# Designing a minibinder against a Wohlfahrtiimonas DUF2750 protein

The target is a DUF2750 domain-containing protein from Wohlfahrtiimonas.

Target sequence: MDQLQILQPFSDWVSDVLVDIPDETVAYVFNIYEENDAYLVDITGTSTFDASCEDWTDDINWDSGNEMFIIPKENFEGDWEEIHDAIAEALEALMDAEGELADALCDSDAVAVGFIDGELEIIWQEE

Starting binder: PTRAERLRESLARLENFFEYTMAQIQAQIDAIDASTDPAERARLEQLLAMYPRRRGYHVAKMLRRIAAQ

Predicted starting complex, target first:
């Protein structure tokens, strides 16, 4: 689905905000928020990870700051499930690429995505 | 420590984290000359306005987990 070609702007945004990460940060969550006219994405970094539950998502020690990724609803065809899948696919493509950004995300215990009030999807996890 | 005790400590740290982060955004807003960069100031104000909701989602989730203990 060519949902406004979000991979490149998404990758640029992640590259801009994934800075000043504490040494203690071991996992990341890409949080999706729904507003009246847009979907918004931010990133939280956590100091713990435990694949058996979602409690680790509460141990926030870093976030992406004041810049959010914004997807206006007028620019996106689809509902919340389709935006979740689009972000997850873009993130997977970003992490499969070669480069410092992919290396930084893969140097974690896990990377996850989900609406803040929905189910979490772990899209990458260190073996 | 019990799970409930760990969760209460995490909630306190999360509250401090969001409070500090919101203060940092406000400081950036306060430093911007609105006559020369009104678009950036408006962008930051919009983003700051989202932080009470971000915090609220995380806090509500943690309170539900604590109550289930």
């Amino acid at each position: 689905m060519d949902q406004l070609q979000i991979l490149q702007p998404f990758s640029d945004w992640v590259s801009d905000v994934l800075v000043d990460i504490p040494d203690e940060t071991v996992a990341y969550v890409f949080n999706i928020y729904e507003e009246n006219d847009a979907y918004l994405v931010d990133i939280t970094g956590t100091s713990t990870f435990d694949a058996s539950c979602e409690d680790w998502t509460d141990d926030i020690n870093w976030d992406s700051g004041n810049e959010m990724f914004i997807i206006p609803k007028e620019n996106f065809e689809g509902d919340w499930e389709e935006i979740h899948d689009a972000i997850a696919e873009a993130l997977e493509a970003l992490m499969d690429a070669e480069g410092e950004l992919a290396d930084a995300l893969c140097d974690s215990d896990a990377v996850a995505v989900g609406f803040i009030d929905g189910e979490l999807e772990i899209i990458w996890q260190e073996e | 420590p019990t799970r409930a005790e760990r969760l209460r400590e995490s909630l306190a740290r999360l509250e401090n984290f969001f409070e500090y982060t919101m203060a940092q955004i406000q400081a950036q807003i306060d430093a911007i000359d609105a006559s020369t960069d009104p678009a950036e100031r408006a962008r930051l104000e919009q983003l700051l306005a989202m932080y009470p909701r971000r915090r609220g989602y995380h806090v509500a989730k943690m309170l539900r987990r604590i109550a289930a203990q």

Every structure here is computed, and every effect reflects a model's rating of the predicted interface rather than a measurement.

1. What does M50D do in the binder's second helix? Result: predicted binding is about unchanged, and the starting design stays the running best. Met50 rests against the target's Met68, but the model cannot place the aspartate variant with confidence. The similar ranking suggests that this nonpolar contact contributes little.

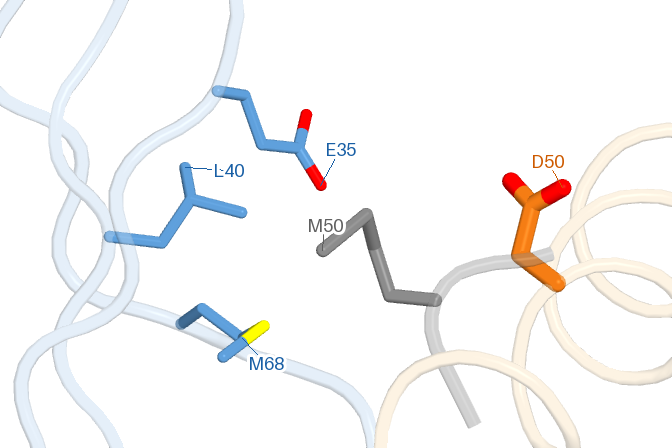
M50D near the target's Glu35, Leu40 and Met68, with the old side chain in gray, the new one in orange and target residues in blue. The close-ups each come from a single predicted structure, whose polar contacts are dashed; only those that persist from model to model count as bonds in the text.

2. How do L14K, L44A and M62H fare together? Result: the design ranks lower and is dropped. In the running best, Leu14 on the first helix lies against the target's Ile60. On the second helix, Leu44 grazes the target's Asn66 and Met62 meets its Asp58. The new arrangement is uncertain. A charged lysine may be a poor partner for nonpolar Ile60, though any of the three substitutions could be responsible.

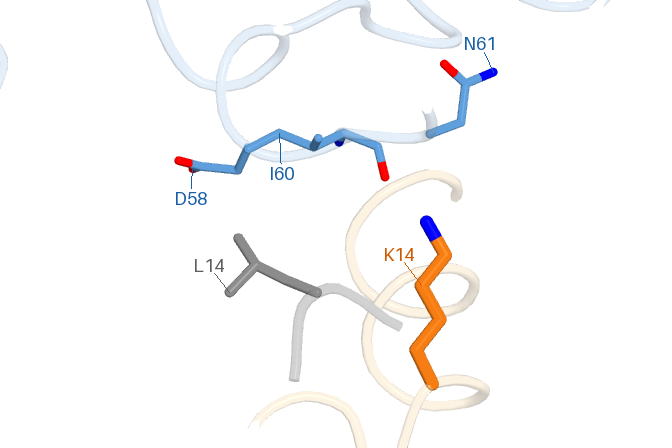
L14K, overlaid on the earlier design's pose, beside the target's Asp58, Ile60 and Asn61.

3. What happens with R3K, at the start of the first helix? Result: it is expected to reduce affinity, so Arg3 stays. The arginine forms a salt bridge with the target's Asp55, and the variant has no reliable placement. Since lysine keeps the positive charge, arginine's longer reach or its broader hydrogen-bonding group may be what matters.

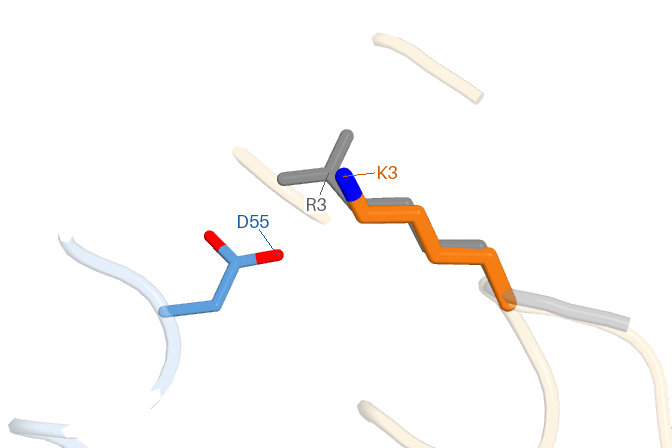
R3K, overlaid on the earlier design's pose, with the target's Asp55.

4. What is the effect of F17L in the first helix? Result: a predicted loss, and the substitution is not kept. Phe17 lies across the target's Ile60, Asn61, Trp62 and Asp63. Leucine's contacts are unresolved, but a smaller side chain without a flat ring probably covers this stretch less well, even though it is also hydrophobic.

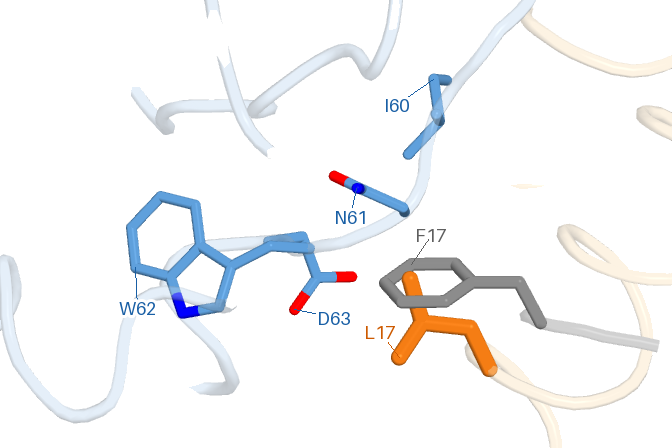
F17L beside the target's Ile60, Asn61, Trp62 and Asp63.

5. What about L44Y, R54N and R65A, all in the second helix? Result: predicted binding is reduced, leaving the running best as it was. Leu44 hardly reaches the target, but Arg54 pairs with the target's Asp42 and touches its Met68. Arg65 bridges to the target's Asp55 and Asp58 and hydrogen-bonds to the backbone of its Glu54. No dependable pose emerges, but removing two positive charges from this acidic interface is a plausible cause.

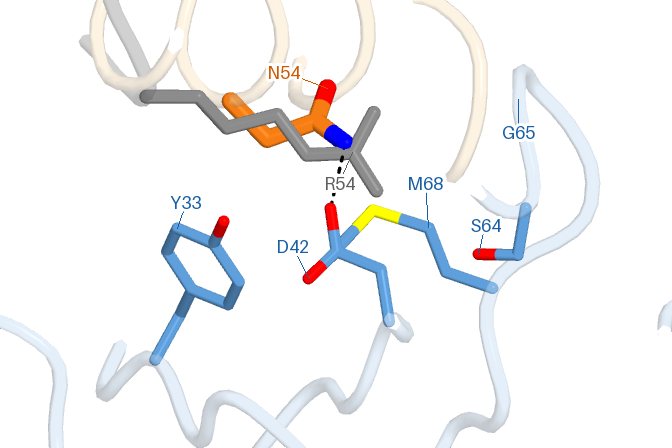
R54N among the target's Tyr33, Asp42, Ser64, Gly65 and Met68.

6. How does the first helix respond to A12T and F17Y? Result: the design ranks higher and becomes the running best. Position 12 makes no steady target contact before or after. Tyr17 keeps the ring's packing against the target's Ile60, Asn61 and Trp62, and adds hydrogen bonds to the side chain and backbone of its Asp63. Elsewhere, binder Arg54 gains a salt bridge with that aspartate and leaves the target's Met68. The new hydroxyl is the likelier source of the gain, although A12T is never tested separately.

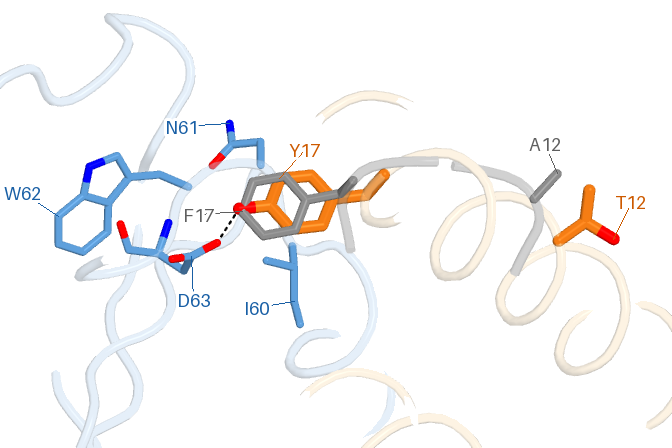
F17Y and A12T, shown with the target's Ile60, Asn61, Trp62 and Asp63.

7. What do L47R, R54H and H58I do to the second helix? Result: they are predicted to be very harmful and are discarded. Beforehand, Leu47 touches the target's Gly65 and Asn66, Arg54 pairs with its Asp42 and Asp63, and His58 sits against its Ile60 and Ile116. The variant cannot be placed reliably. A shorter, mostly neutral histidine at 54 would probably give up both salt bridges, but its share of the loss is unknown.

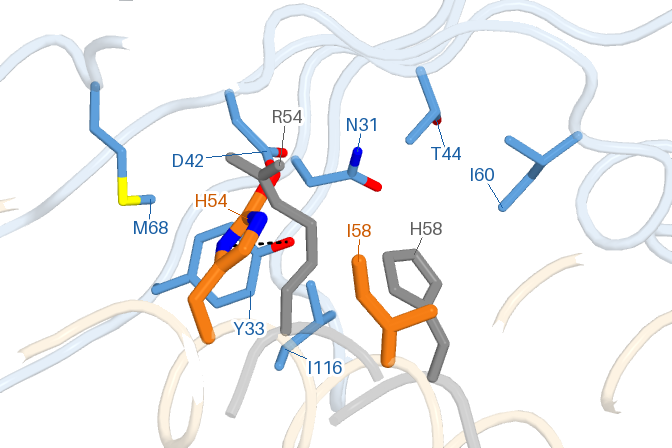
R54H and H58I near target residues including Tyr33, Asp42, Ile60 and Ile116.

8. What follows from R64M and R65A, near the end of the second helix? Result: the pair ranks lower, and both arginines stay. Arg64 only brushes the target's Ile116 and Asp117, whereas Arg65 forms salt bridges with its Asp55 and Asp58. The new contacts are uncertain, but alanine cannot make such bridges. R65A also appears in design 5, which casts suspicion on it without isolating it.

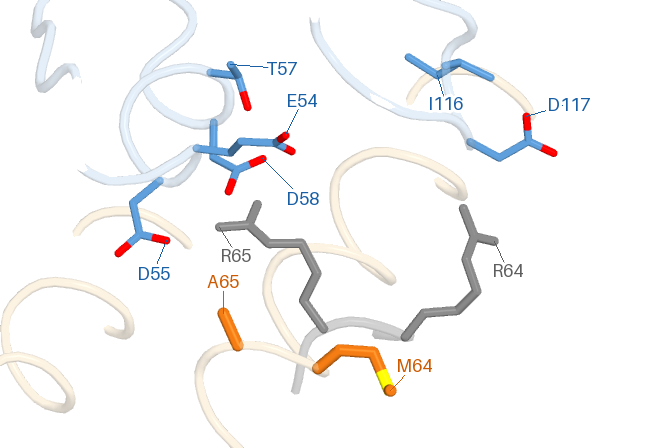
R65A and R64M with the target's Glu54, Asp55, Thr57, Asp58, Ile116 and Asp117.

9. How do T2S, Y51R and R54L compare with the running best? Result: predicted binding is improved, and all three are carried forward. Position 2, in the opening loop, has no steady target contact either way. In the second helix, Arg51 replaces tyrosine's hydrogen bond to the target's Asp63 with a salt bridge, and also hydrogen-bonds to its Asn66. Leu54 gives up arginine's salt bridges and settles against the target's Tyr33 and Met68. Binder His58 gains a hydrogen bond to that tyrosine, while Leu47 and Met50 lose touch with the target's Gly65 and Met68, respectively. One reading is that Arg51 takes over the charge pairing, freeing position 54 for nonpolar packing.

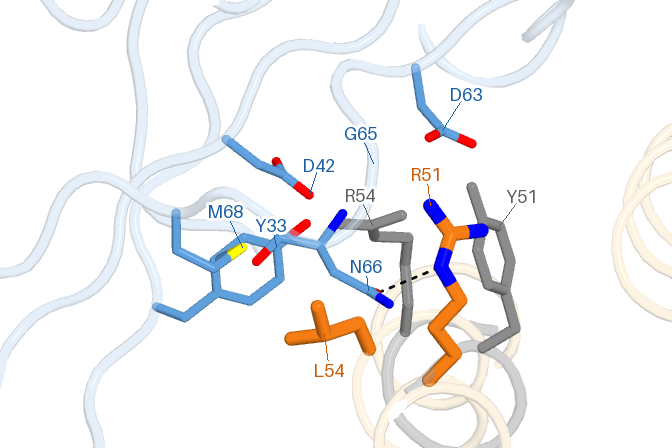
R54L and Y51R among the target's Tyr33, Asp42, Asp63, Gly65, Asn66 and Met68.

10. What comes of combining Q28S and R53F? Result: a large predicted loss, so neither is adopted. Gln28, in the first helix, has no lasting contact with the target, while Arg53, in the second, pairs with the target's Glu35. The model offers no trustworthy pose, but losing that salt bridge to an uncharged ring is the simplest explanation.

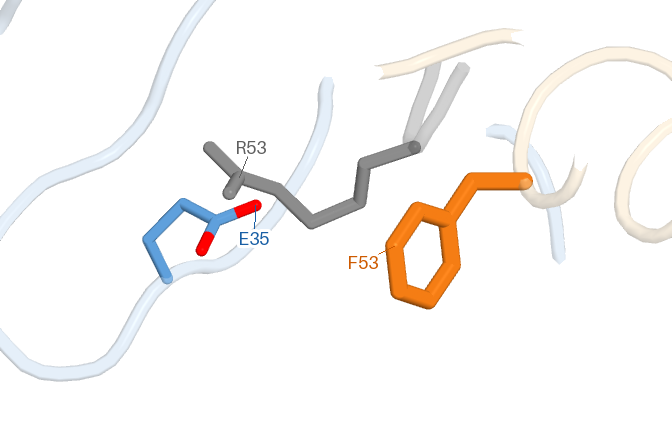
R53F, overlaid on the earlier design's pose, next to the target's Glu35.

11. How do R13H and Y17M fare in the first helix? Result: the design ranks far lower and is set aside. In the running best, Arg13 bridges to the target's Asp55 and Asp59 and touches its Asp58, while Tyr17 leans on its Ile60. The variant's placement is unclear. It removes both a positive charge and an aromatic ring, and either or both could account for the drop.

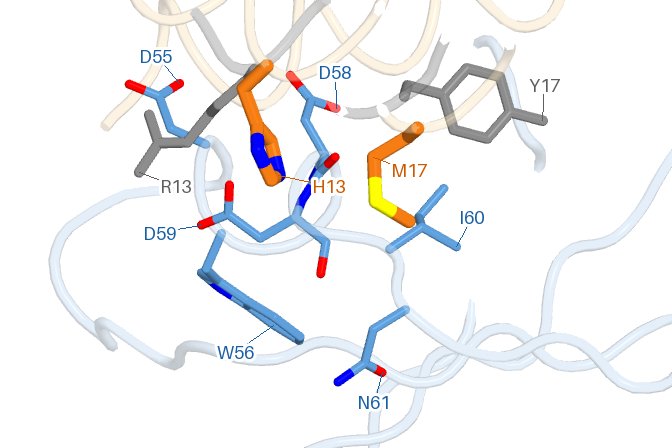
R13H and Y17M, overlaid on the earlier design's pose, with target residues including Asp55, Asp58, Asp59 and Ile60.

12. What about Y17H with L47F, one in each helix? Result: they are expected to reduce affinity sharply, and the running best stands. Tyr17 contacts the target's Ile60 and Leu47 its Asn66, and neither replacement can be positioned with confidence. Histidine's smaller, more polar ring may cover Ile60 poorly, in line with design 4, though extra bulk at 47 could also be at fault.

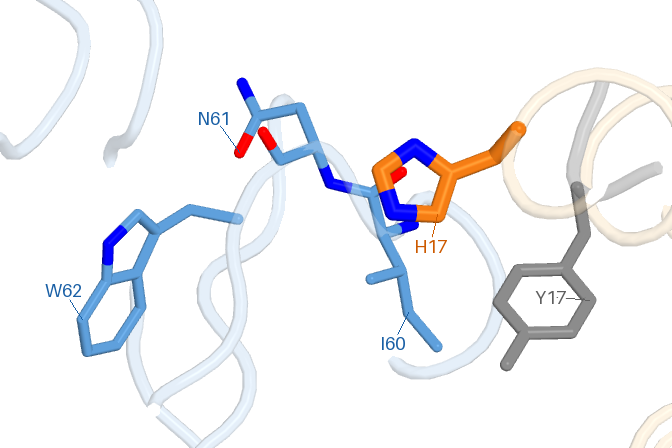
Y17H, overlaid on the earlier design's pose, beside the target's Ile60, Asn61 and Trp62.

13. What happens when the second helix takes R43L, L54R and Y57R? Result: predicted binding is greatly reduced, and none is kept. Arg43 has no steady partner in the running best, and Leu54 touches the target's Tyr33 and Met68. Tyr57 lies against the target's Tyr33 and Ile116 and hydrogen-bonds to its Glu35. The new pose is unresolved. Earlier running bests tolerate arginine at 54, so losing Tyr57 is a reasonable suspect, but Arg54 might also be repelled by the binder's newer Arg51.

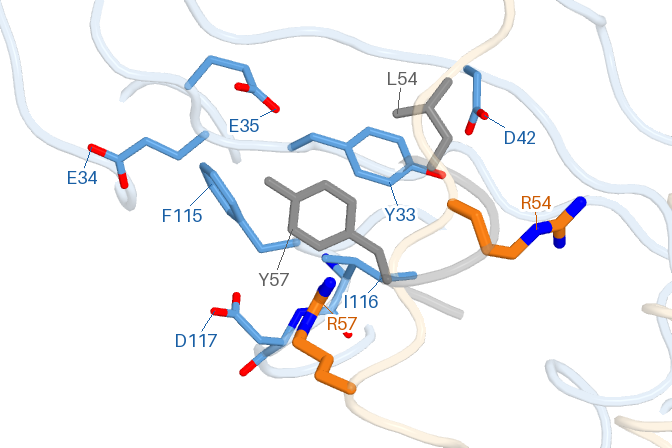
Y57R and L54R, overlaid on the earlier design's pose, near target residues including Tyr33, Glu35, Asp42 and Ile116.

14. What is the effect of Q24R and M62K? Result: the design ranks far lower and goes no further. Gln24, in the first helix, makes no steady target contact, whereas Arg24 forms a salt bridge with the target's Asp63. Lys62 keeps methionine's packing against the target's Asp58 and adds a salt bridge to it. These contacts look favorable and do not explain the loss.

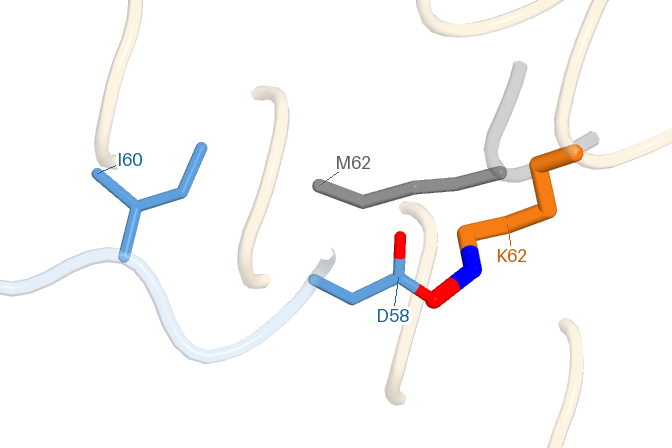
M62K beside the target's Asp58 and Ile60.

15. What does M62I do on its own? Result: it is expected to enhance affinity greatly, and this design becomes the running best. Like methionine, Ile62 rests against the target's Asp58, so the contacts alone do not explain the gain. Compact, branched and nonpolar, isoleucine may fit more firmly than flexible methionine, or than the polar histidine and lysine of designs 2 and 14.

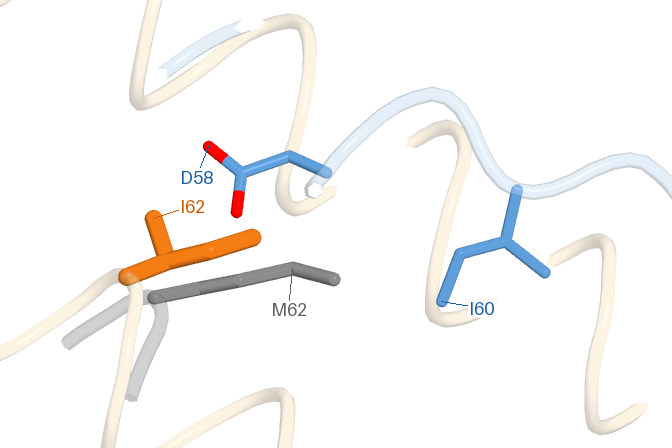
M62I beside the target's Asp58 and Ile60.

16. How does the charge reversal R64E play out? Result: it is predicted to be very harmful, so Arg64 remains. In the running best, this arginine hydrogen-bonds to the backbone of the target's Ile116 and lies against its Asp117. The variant has no reliable pose, but a glutamate side chain cannot donate that hydrogen bond and would probably be repelled by the aspartate.

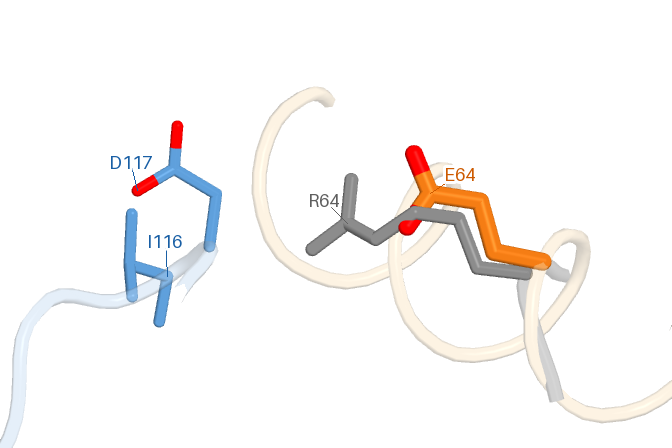
R64E, overlaid on the earlier design's pose, with the target's Ile116 and Asp117.

17. What do H58N and R65Y do together? Result: another large predicted loss, and the running best is retained. His58 sits against the target's Ile60 and Ile116, while Arg65 touches its Glu54 and pairs with its Asp55 and Asp58. The replacements' contacts are uncertain. Asparagine offers less packing surface and tyrosine has no positive charge, so both may contribute.

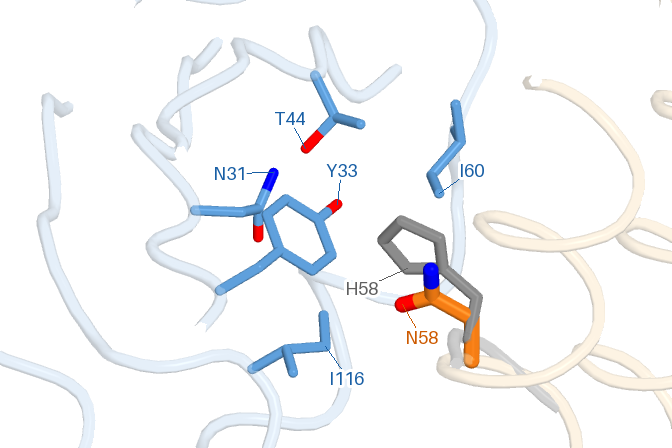
H58N, overlaid on the earlier design's pose, among the target's Asn31, Tyr33, Thr44, Ile60 and Ile116.

The best overall is design 15, which carries T2S, A12T, F17Y, Y51R, R54L and M62I. It ranks far higher than the starting binder, and its interface is predicted with confidence.

Final binder: PSRAERLRESLTRLENYFEYTMAQIQAQIDAIDASTDPAERARLEQLLAMRPRLRGYHVAKILRRIAAQ

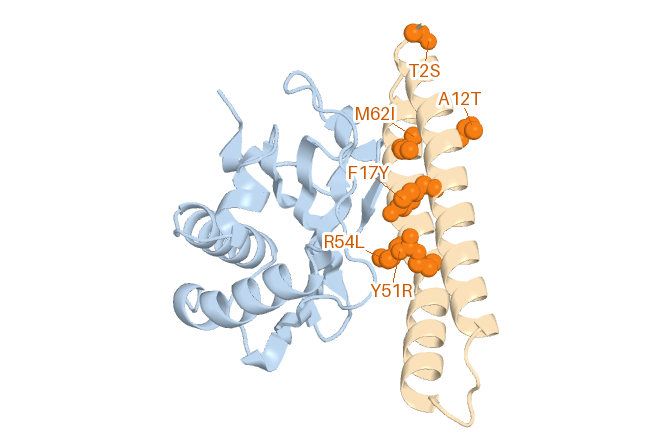
The whole final complex, with the target in pale blue, the binder in pale orange and the side chains that differ from the start as orange spheres.

Against this acidic target, the predictions favor well-placed arginines. The binder's Arg3, Arg13 and Arg65 engage the target's patch of Asp55, Asp58 and Asp59. Its Arg51 and Arg53 pair with the target's Asp63 and Glu35, respectively, and its Arg64 lies beside the target's Asp117. Only positions 3 and 64 are tested alone, so the case for the others rests on contacts and combined substitutions.

They also favor aromatic and nonpolar packing around the target's Tyr33, Ile60 and Ile116, supplied by the binder's Leu14, Leu54, Tyr57, His58 and a large ring at 17. Tyrosine appears best at 17, where it can also hydrogen-bond to the target's Asp63. Isoleucine at binder position 62 gives the clearest predicted gain from a single substitution, while position 50 appears tolerant.

The predictions argue against lysine at binder position 3, a smaller side chain at 17 and a negative charge at 64. Every design that removes Arg65 or puts a polar residue at 62 also ranks lower, though always alongside other substitutions. Positive charge is not favored everywhere: a design can gain salt bridges and still lose much of its predicted binding.